The target is the VRR-NUC domain protein from Gemmata sp. SH-PL17; the sequence shown may be one domain of it.

Target sequence: MLTQAGVNPVLGLSEAKFQSKVTALATAEGWEWFHVYDSRLCPAGFPDLVVIRTGVLVVAELKVGRNKTTADQEKWLALFESIAGTRVFRWRPEHWFAIYAELTGKRN

Starting nanobody, numbered sequentially along the chain: QVQLVESGGALVQPGGSLRLSCAASGFTSNDYVVRWYRQAPGKEREWVAGMIVDDGYISYEDSVKGRFTISRDDARNTVYLQMNSLKPEDTAVYYCNVYDGRNYWGQGTQVTVSS

Co-folded model of the target and the binder:
């Protein structure tokens, strides 16, 4: 389902289901990851998803529908992006093939 | 309760083959990811292969691609790692891991590739 050629398996999913598809792929590809389940317990704007392998850090905001990144979120993303070896993304369901390429690409 | 039992580890010569098994029980759906990891003496545990059980997505670490094959027997709820063209650097304890929102680990099975 997540990898069918030419079909985007995450279009129209709720944010929670989109998130689950991203983390299932990361898990199967051997990444370690952390996802913020309740942002009310975190500093304002801290990124939704952190995905890591030895030497590679990926930090992403996950958004669906008309939701946009906040100023606080953009501030955190810029701070992370300033660190060498860190890749930062604003992922939406329509970006699925780019997400797939990022998580399945060989890094080391 | 989820239980994982690995088996199939052995001593083999370089170029040989083994099939590892991971018998999984206690799961109520196919909403889990199965992974194989290995750990050689004095080294960090490393990811080897993964499978999203629900849709059959499979991925391999580069050094084993083309030599190792992950597969599943739904009737026995068992996942296999077929290991061909074994090399001395494949020597390790191999662990089955299942992720369903929580991580479950087996006890490990020793694979030794030596002349």
């Amino acid at each position: 389902m997540l990898t069918q050629a030419g079909v985007n398996p995450v279009l129209g999913l709720s944010e929670a289901k989109f998130q689950s598809k991203v983390t299932a792929l990361a898990t199967a590809e051997g990444w370690e990851w952390f996802h913020v389940y309740d942002s009310r317990l975190c500093p304002a704007g801290f990124p939704d998803l952190v995905v890591i392998r030895t030497g590679v850090l990926v930090v992403a905001e996950l958004k669906v529908g008309r939701n946009k990144t906040t100023a606080d979120q953009e501030k955190w993303l810029a701070l992370f992006e300033s660190i060498a070896g860190t890749r930062v993304f604003r992922w939406r369901p329509e970006h699925w093939f780019a997400i797939y390429a990022e998580l399945t690409g060989k890094r080391n | 309760q989820v239980q994982l039992v690995e088996s199939g580890g052995a001593l083999v010569q370089p170029g040989g083959s083994l099939r590892l098994s991971c018998a999984a029980s206690g799961f109520t759906s196919n909403d889990y990811v199965v992974r194989w990891y290995r750990q050689a003496p004095g080294k960090e545990r490393e990811w080897v292969a993964g499978m999203i059980v629900d849709d059959g997505y499979i991925s391999y670490e580069d050094s084993v691609k083309g030599r190792f094959t992950i597969s599943r027997d739904d009737a026995r709820n068992t996942v296999y790692l077929q290991m061909n063209s074994l090399k001395p650097e494949d020597t390790a304890v191999y662990y089955c891991n299942v992720y369903d929102g929580r991580n479950y680990w087996g006890q490990g099975t020793q694979v030794t590739v030596s002349s």

Nothing here was measured in a laboratory: the structures are computed, and each effect is called from the interface score of a structure prediction model.

The first variant carries S59E, in CDR2. The substitution is computed to be strongly unfavorable, so the starting design remains the parent. The binder's S59 hydrogen-bonds to E29 on a target helix, and with glutamate there the model finds no dependable placement for the binder. A likely reason is that a larger, negatively charged side chain is poorly suited to a spot beside the target's own glutamate.

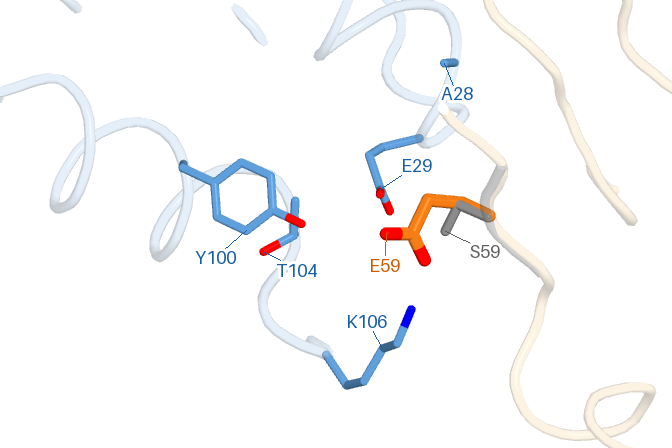
S59E laid onto the earlier design's pose, near target residues A28, E29, Y100, T104 and K106, with the old side chain in gray, the new one in orange and the target in blue. In every panel, a dashed line is a polar contact in that particular model; the discussion ignores those that don't recur across predictions.

The next variant pairs D55E in CDR2 with G101D in CDR3. It is superior to its parent by the score and becomes the new parent. Before the change, D55 touches M1 at the target's start; E55 instead forms a salt bridge with K21 on a helix. Glutamate keeps the negative charge on a longer side chain, which may help it reach the lysine. D101 makes no steady target contact, as G101 made none, and the binder's framework residue W47 also gains contact with R107. Because the two substitutions arrive together, the gain can't be assigned to either alone.

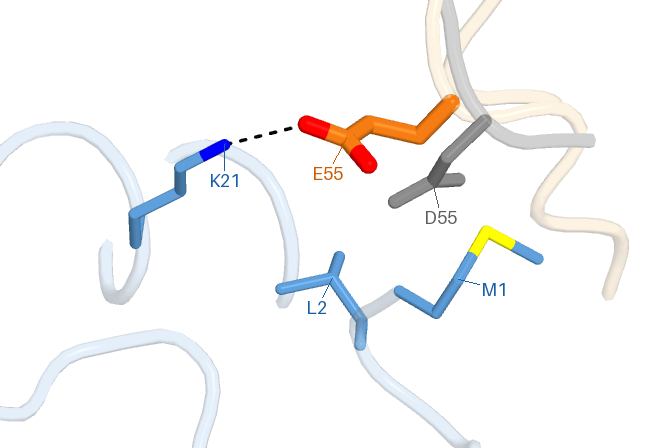
D55E, with target residues M1, L2 and K21.

D54I and D100Y follow, one in CDR2 and one in CDR3. Predicted affinity rises, and both are carried forward. The contacts don't explain why: neither position touches the target steadily before or after. The pair removes two negative charges from the binder, but whether that matters, or which substitution helps, remains open.

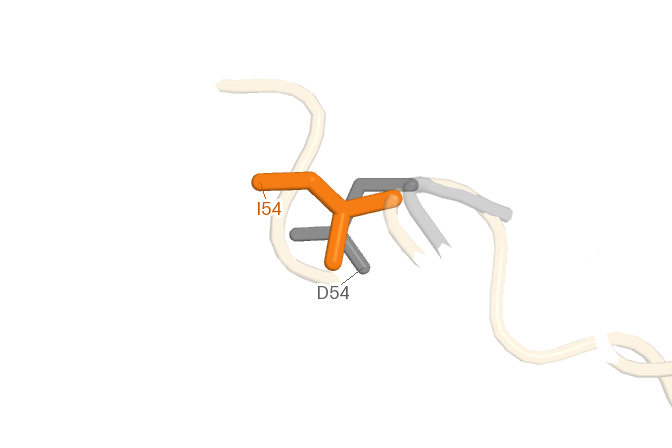
D54I, with no target residue close enough to be drawn.

R35Q in CDR1 is now combined with E55V in CDR2. The pair is predicted to destabilize the complex severely, and the parent stands. In the parent, R35 lies against T27 and forms a salt bridge with E32, while E55 contacts L2 and pairs with K21. Both replacements are uncharged, so neither salt bridge can form, which probably contributes to the loss of a reliable pose. The variant doesn't show which change costs more.

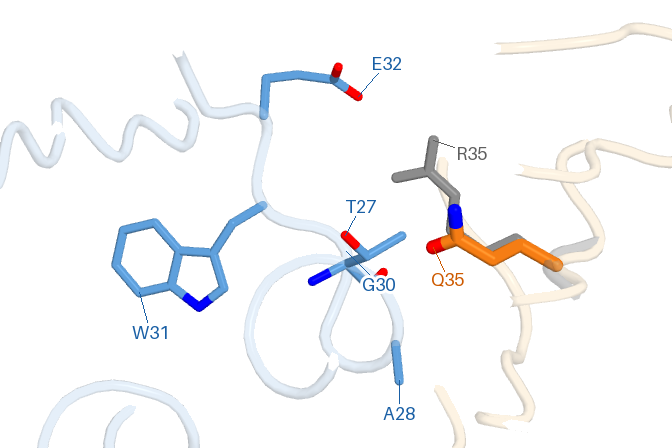
R35Q laid onto the earlier design's pose, with target residues T27, A28, G30, W31 and E32.

G50P is a single substitution in CDR2. It is inferior by a wide margin, and the parent is kept. G50 makes only marginal contact with the target's A28, so little direct binding is at stake. Proline is bulkier and restricts the backbone, and either property could disturb the loop; the model no longer places the binder with confidence.

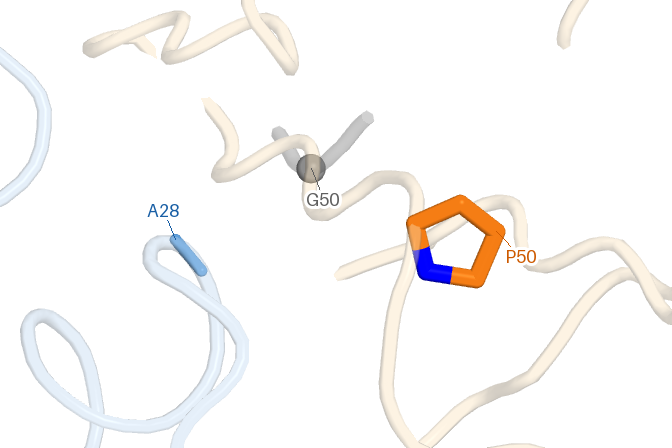
G50P laid onto the earlier design's pose, with target residue A28.

In the next variant, V33L in CDR1 joins S59Q in CDR2. Predicted affinity is much lower, so neither is kept. The parent's V33 nestles against A24, T27 and A28, and S59 hydrogen-bonds to E29. Here the binder shifts to a different pose: L33 meets F97, Y100, A101 and K106 of the target, while Q59 contacts F97 and hydrogen-bonds to its backbone. New contacts evidently don't guarantee a better score. Both side chains are larger than those they replace, which may favor the shift, but their effects aren't separated.

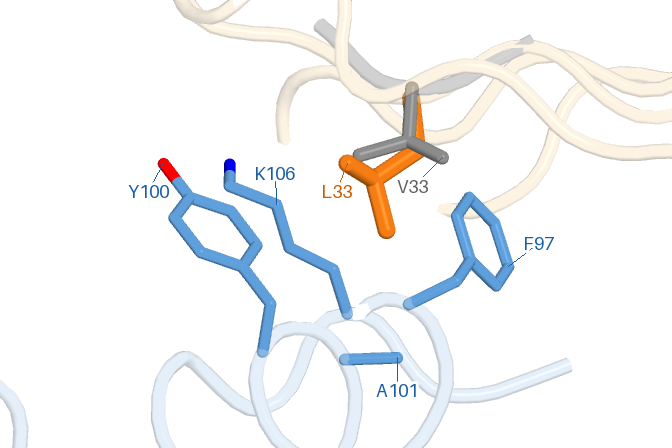
V33L in its new pose, with the old binder laid onto it, near target residues F97, Y100, A101 and K106.

E55Y and Y57M change two CDR2 positions at once. The pair is computed to be highly unfavorable, leaving the parent in place. E55 supplies the salt bridge to K21. Y57 has the broadest set of contacts, reaching L2, T3, L25, A28, E29 and Y100 of the target, with a hydrogen bond to E29. Tyrosine at 55 gives up the negative charge, and methionine at 57 gives up the aromatic ring; either loss could contribute to the uncertain pose.

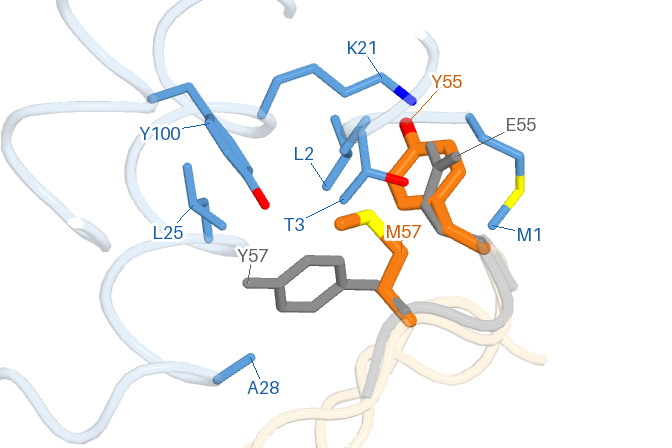
Y57M and E55Y laid onto the earlier design's pose, with target residues M1, L2, T3, K21, L25, A28 and Y100.

Y57E tests that tyrosine position alone. It is predicted to destabilize the complex strongly, and Y57 stays. Glutamate can't replace the ring that spans the target's L2, L25 and Y100, and it brings a negative charge close to E29. Either may help explain why no trustworthy pose remains.

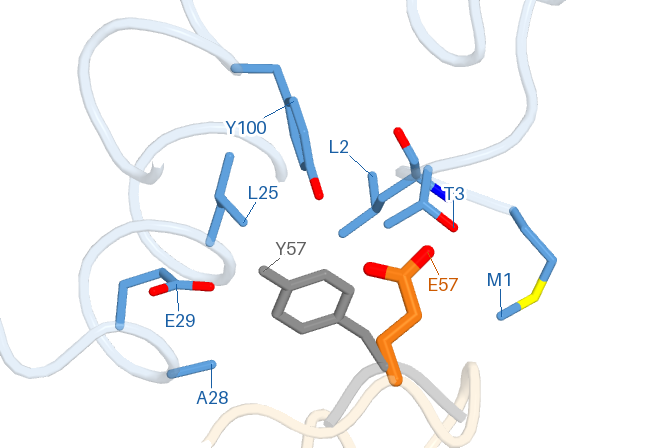
Y57E laid onto the earlier design's pose, with target residues M1, L2, T3, L25, A28, E29 and Y100.

I52L, also in CDR2, looks conservative: both side chains are greasy and contain the same number of atoms. Even so, it is far inferior by the score, and the parent keeps I52. Isoleucine sits against A24 and A28, two small helix residues. Leucine branches at a different point, so shape rather than greasiness may be what matters here, though the model gives no dependable leucine pose to confirm it.

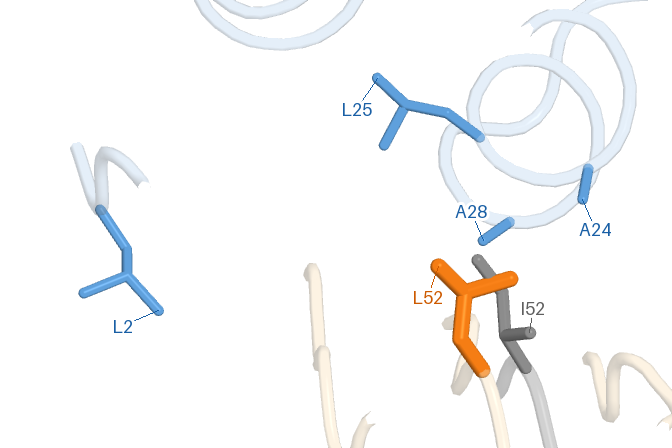
I52L, with target residues L2, A24, L25 and A28.

V33Q and R35S alter two CDR1 positions together. Predicted affinity falls sharply, and the parent is unchanged. Glutamine puts a polar group where V33 meets A24, T27 and A28, while serine is too short and uncharged to replace R35's salt bridge with E32. Both changes plausibly hurt, but the uncertain pose can't divide the blame.

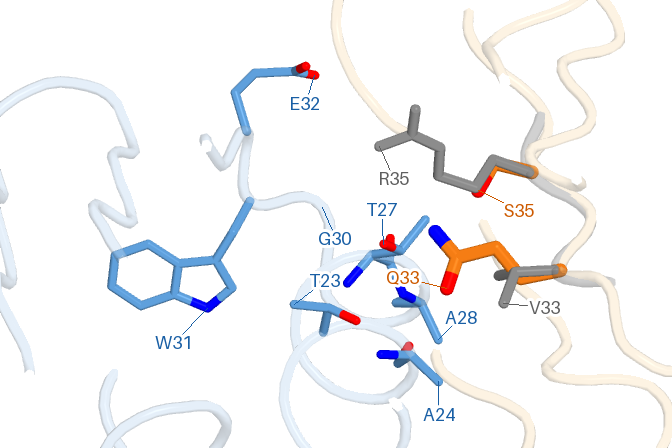
V33Q and R35S laid onto the earlier design's pose, with target residues T23, A24, T27, A28, G30, W31 and E32.

Y57N returns to the CDR2 tyrosine. The substitution is computed to be very unfavorable, and it isn't carried forward. Asparagine is polar and uncharged, so the charge introduced by Y57E can't be the whole story at this position. What both replacements lack is the large aromatic surface that reaches L2, L25, A28 and Y100 on the target, a more consistent explanation for the lost pose.

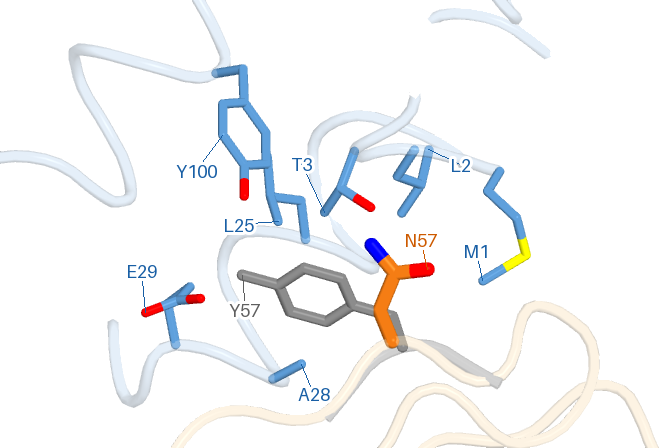
Y57N laid onto the earlier design's pose, with target residues M1, L2, T3, L25, A28, E29 and Y100.

Y99R swaps an aromatic CDR3 residue for a positively charged one. It is predicted to stabilize the complex and becomes part of the new parent. Y99 rests against T27 and W33, and R99 touches the same two residues. The listed contacts therefore don't explain the improvement; they show only that arginine's long side chain can occupy this place without losing them.

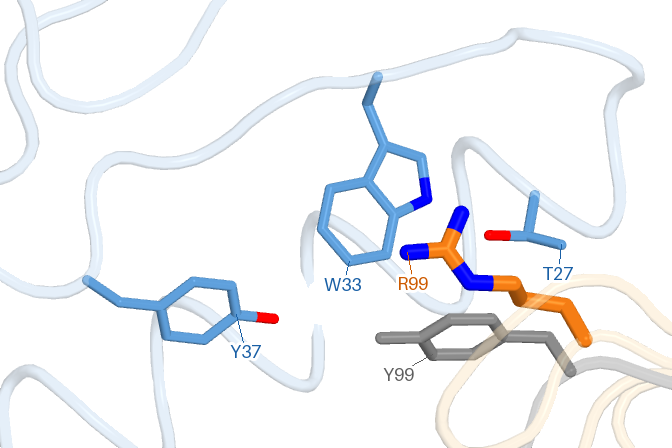
Y99R, with target residues T27, W33 and Y37.

I52P in CDR2 comes with R99Y in CDR3, the latter restoring the earlier tyrosine. The variant is much worse by the score, so the parent retains I52 and R99. Reversing the previous gain should cost something, but the drop is larger than that gain, which suggests that I52P is also harmful. Proline gives up the isoleucine side chain that lies against A24 and A28, and confidence in the pose disappears.

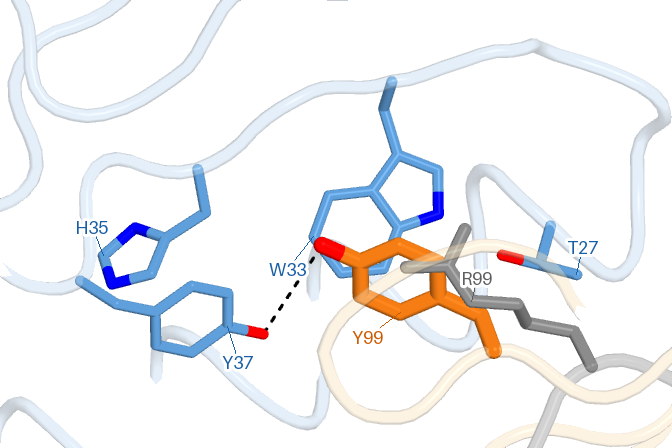
R99Y, with target residues T27, W33, H35 and Y37.

G50D and Y57Q form another CDR2 pair. Together they are predicted to destabilize the complex greatly, and both are dropped. G50 sits at the edge of contact with A28, where aspartate adds bulk and charge. Glutamine at 57 is polar but has no ring to cover the target surface that Y57 covers. The other losses at 57 make that change a likely contributor, without clearing G50D.

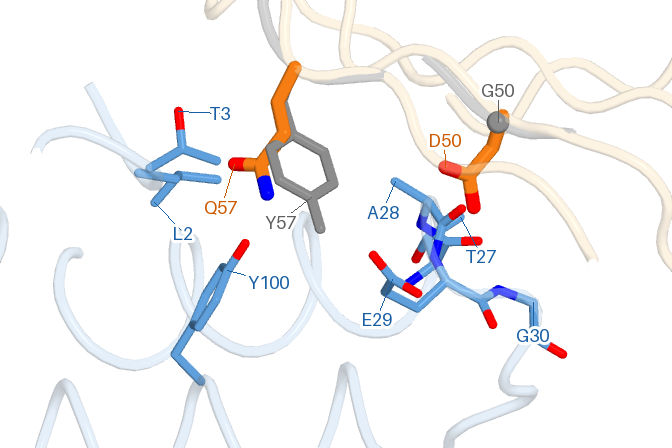
Y57Q and G50D laid onto the earlier design's pose, with target residues L2, T3, T27, A28, E29, G30 and Y100.

V33I in CDR1 is joined by Y57P in CDR2. Predicted affinity is far lower, and the parent stands. V33I is a small, greasy-for-greasy enlargement beside A24, T27 and A28, whereas Y57P removes both the aromatic ring and the side chain's hydrogen-bonding group. Y57P looks the likelier source of trouble, but V33I isn't tested alone.

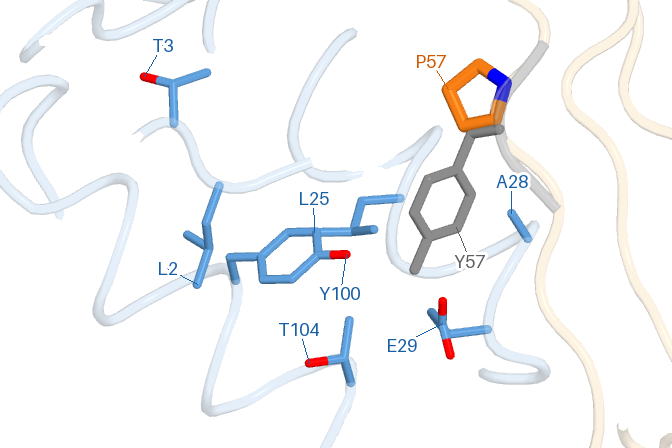
Y57P, with target residues L2, T3, L25, A28, E29, Y100 and T104.

R35N examines the CDR1 arginine by itself. It is strongly unfavorable by computation, and R35 remains. The parent's arginine touches T27, hydrogen-bonds to the backbone of T27 and W31, and forms a salt bridge with E32. Asparagine keeps only the hydrogen bond to T27's backbone. Being shorter and neutral, it can't replace the charged link to E32, a probable reason for the loss.

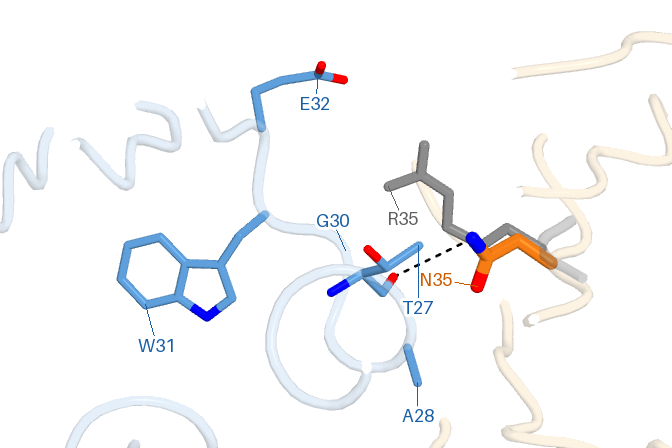
R35N, with target residues T27, A28, G30, W31 and E32.

G50S and E55P again change two CDR2 positions. The pair is far inferior to the parent, which is retained. Serine is only slightly larger than glycine beside A28, while proline at 55 removes the charge that pairs with K21. That lost salt bridge is a reasonable suspect, though the missing confident pose leaves G50S's share unknown.

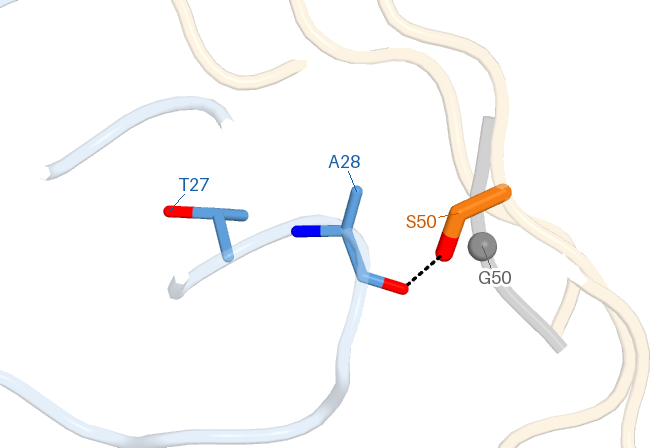
G50S, with target residues T27 and A28.

The overall best design is therefore the parent from Y99R, which carries D54I, D55E, Y99R, D100Y and G101D relative to the start. It is far superior to the starting nanobody by the score, although its predicted interface is only moderately confident.

Best design: QVQLVESGGALVQPGGSLRLSCAASGFTSNDYVVRWYRQAPGKEREWVAGMIVIEGYISYEDSVKGRFTISRDDARNTVYLQMNSLKPEDTAVYYCNVRYDRNYWGQGTQVTVSS

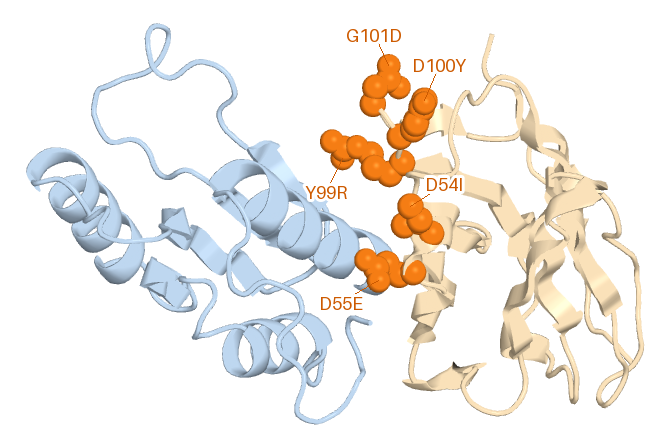
The whole final complex, with the target in pale blue, the binder in pale orange and the side chains that differ from the start as orange spheres.

For this target, the predictions favor a binder that fits closely against the helix from K21 to E29 and also reaches the neighboring loop and strand. Position 57 carries the broadest contacts and calls for a large aromatic side chain that can also hydrogen-bond: tyrosine is the only residue that holds up there, and glutamate and asparagine each fail alone. Position 35 favors arginine, whose positive charge suits E32; asparagine fails alone, and glutamine and serine fail in pairs.

Position 52 favors isoleucine against A24 and A28, since even leucine scores far worse. Position 50 seems to need glycine: proline fails alone, while aspartate and serine fail only alongside other changes. Position 55 appears to favor a negative charge facing K21, with glutamate part of a better-scoring pair, though no variant isolates that position. Valine at 33 and serine at 59 are also best left in place. Added negative charge at 59, near E29, is computed to be harmful, but the evidence against leucine, isoleucine and glutamine at 33, and against glutamine at 59, comes only from combinations.

At position 99, arginine is predicted to be better than tyrosine while touching the same T27 and W33. The gains that came with changes at 54, 100 and 101 have no clear contact-based explanation, so they are weaker guides to design. Overall, the predictions advise keeping the close-fitting CDR1 and CDR2 contacts, matching charges to K21 and E32, and avoiding added bulk, lost aromatic surface or negative charge beside E29.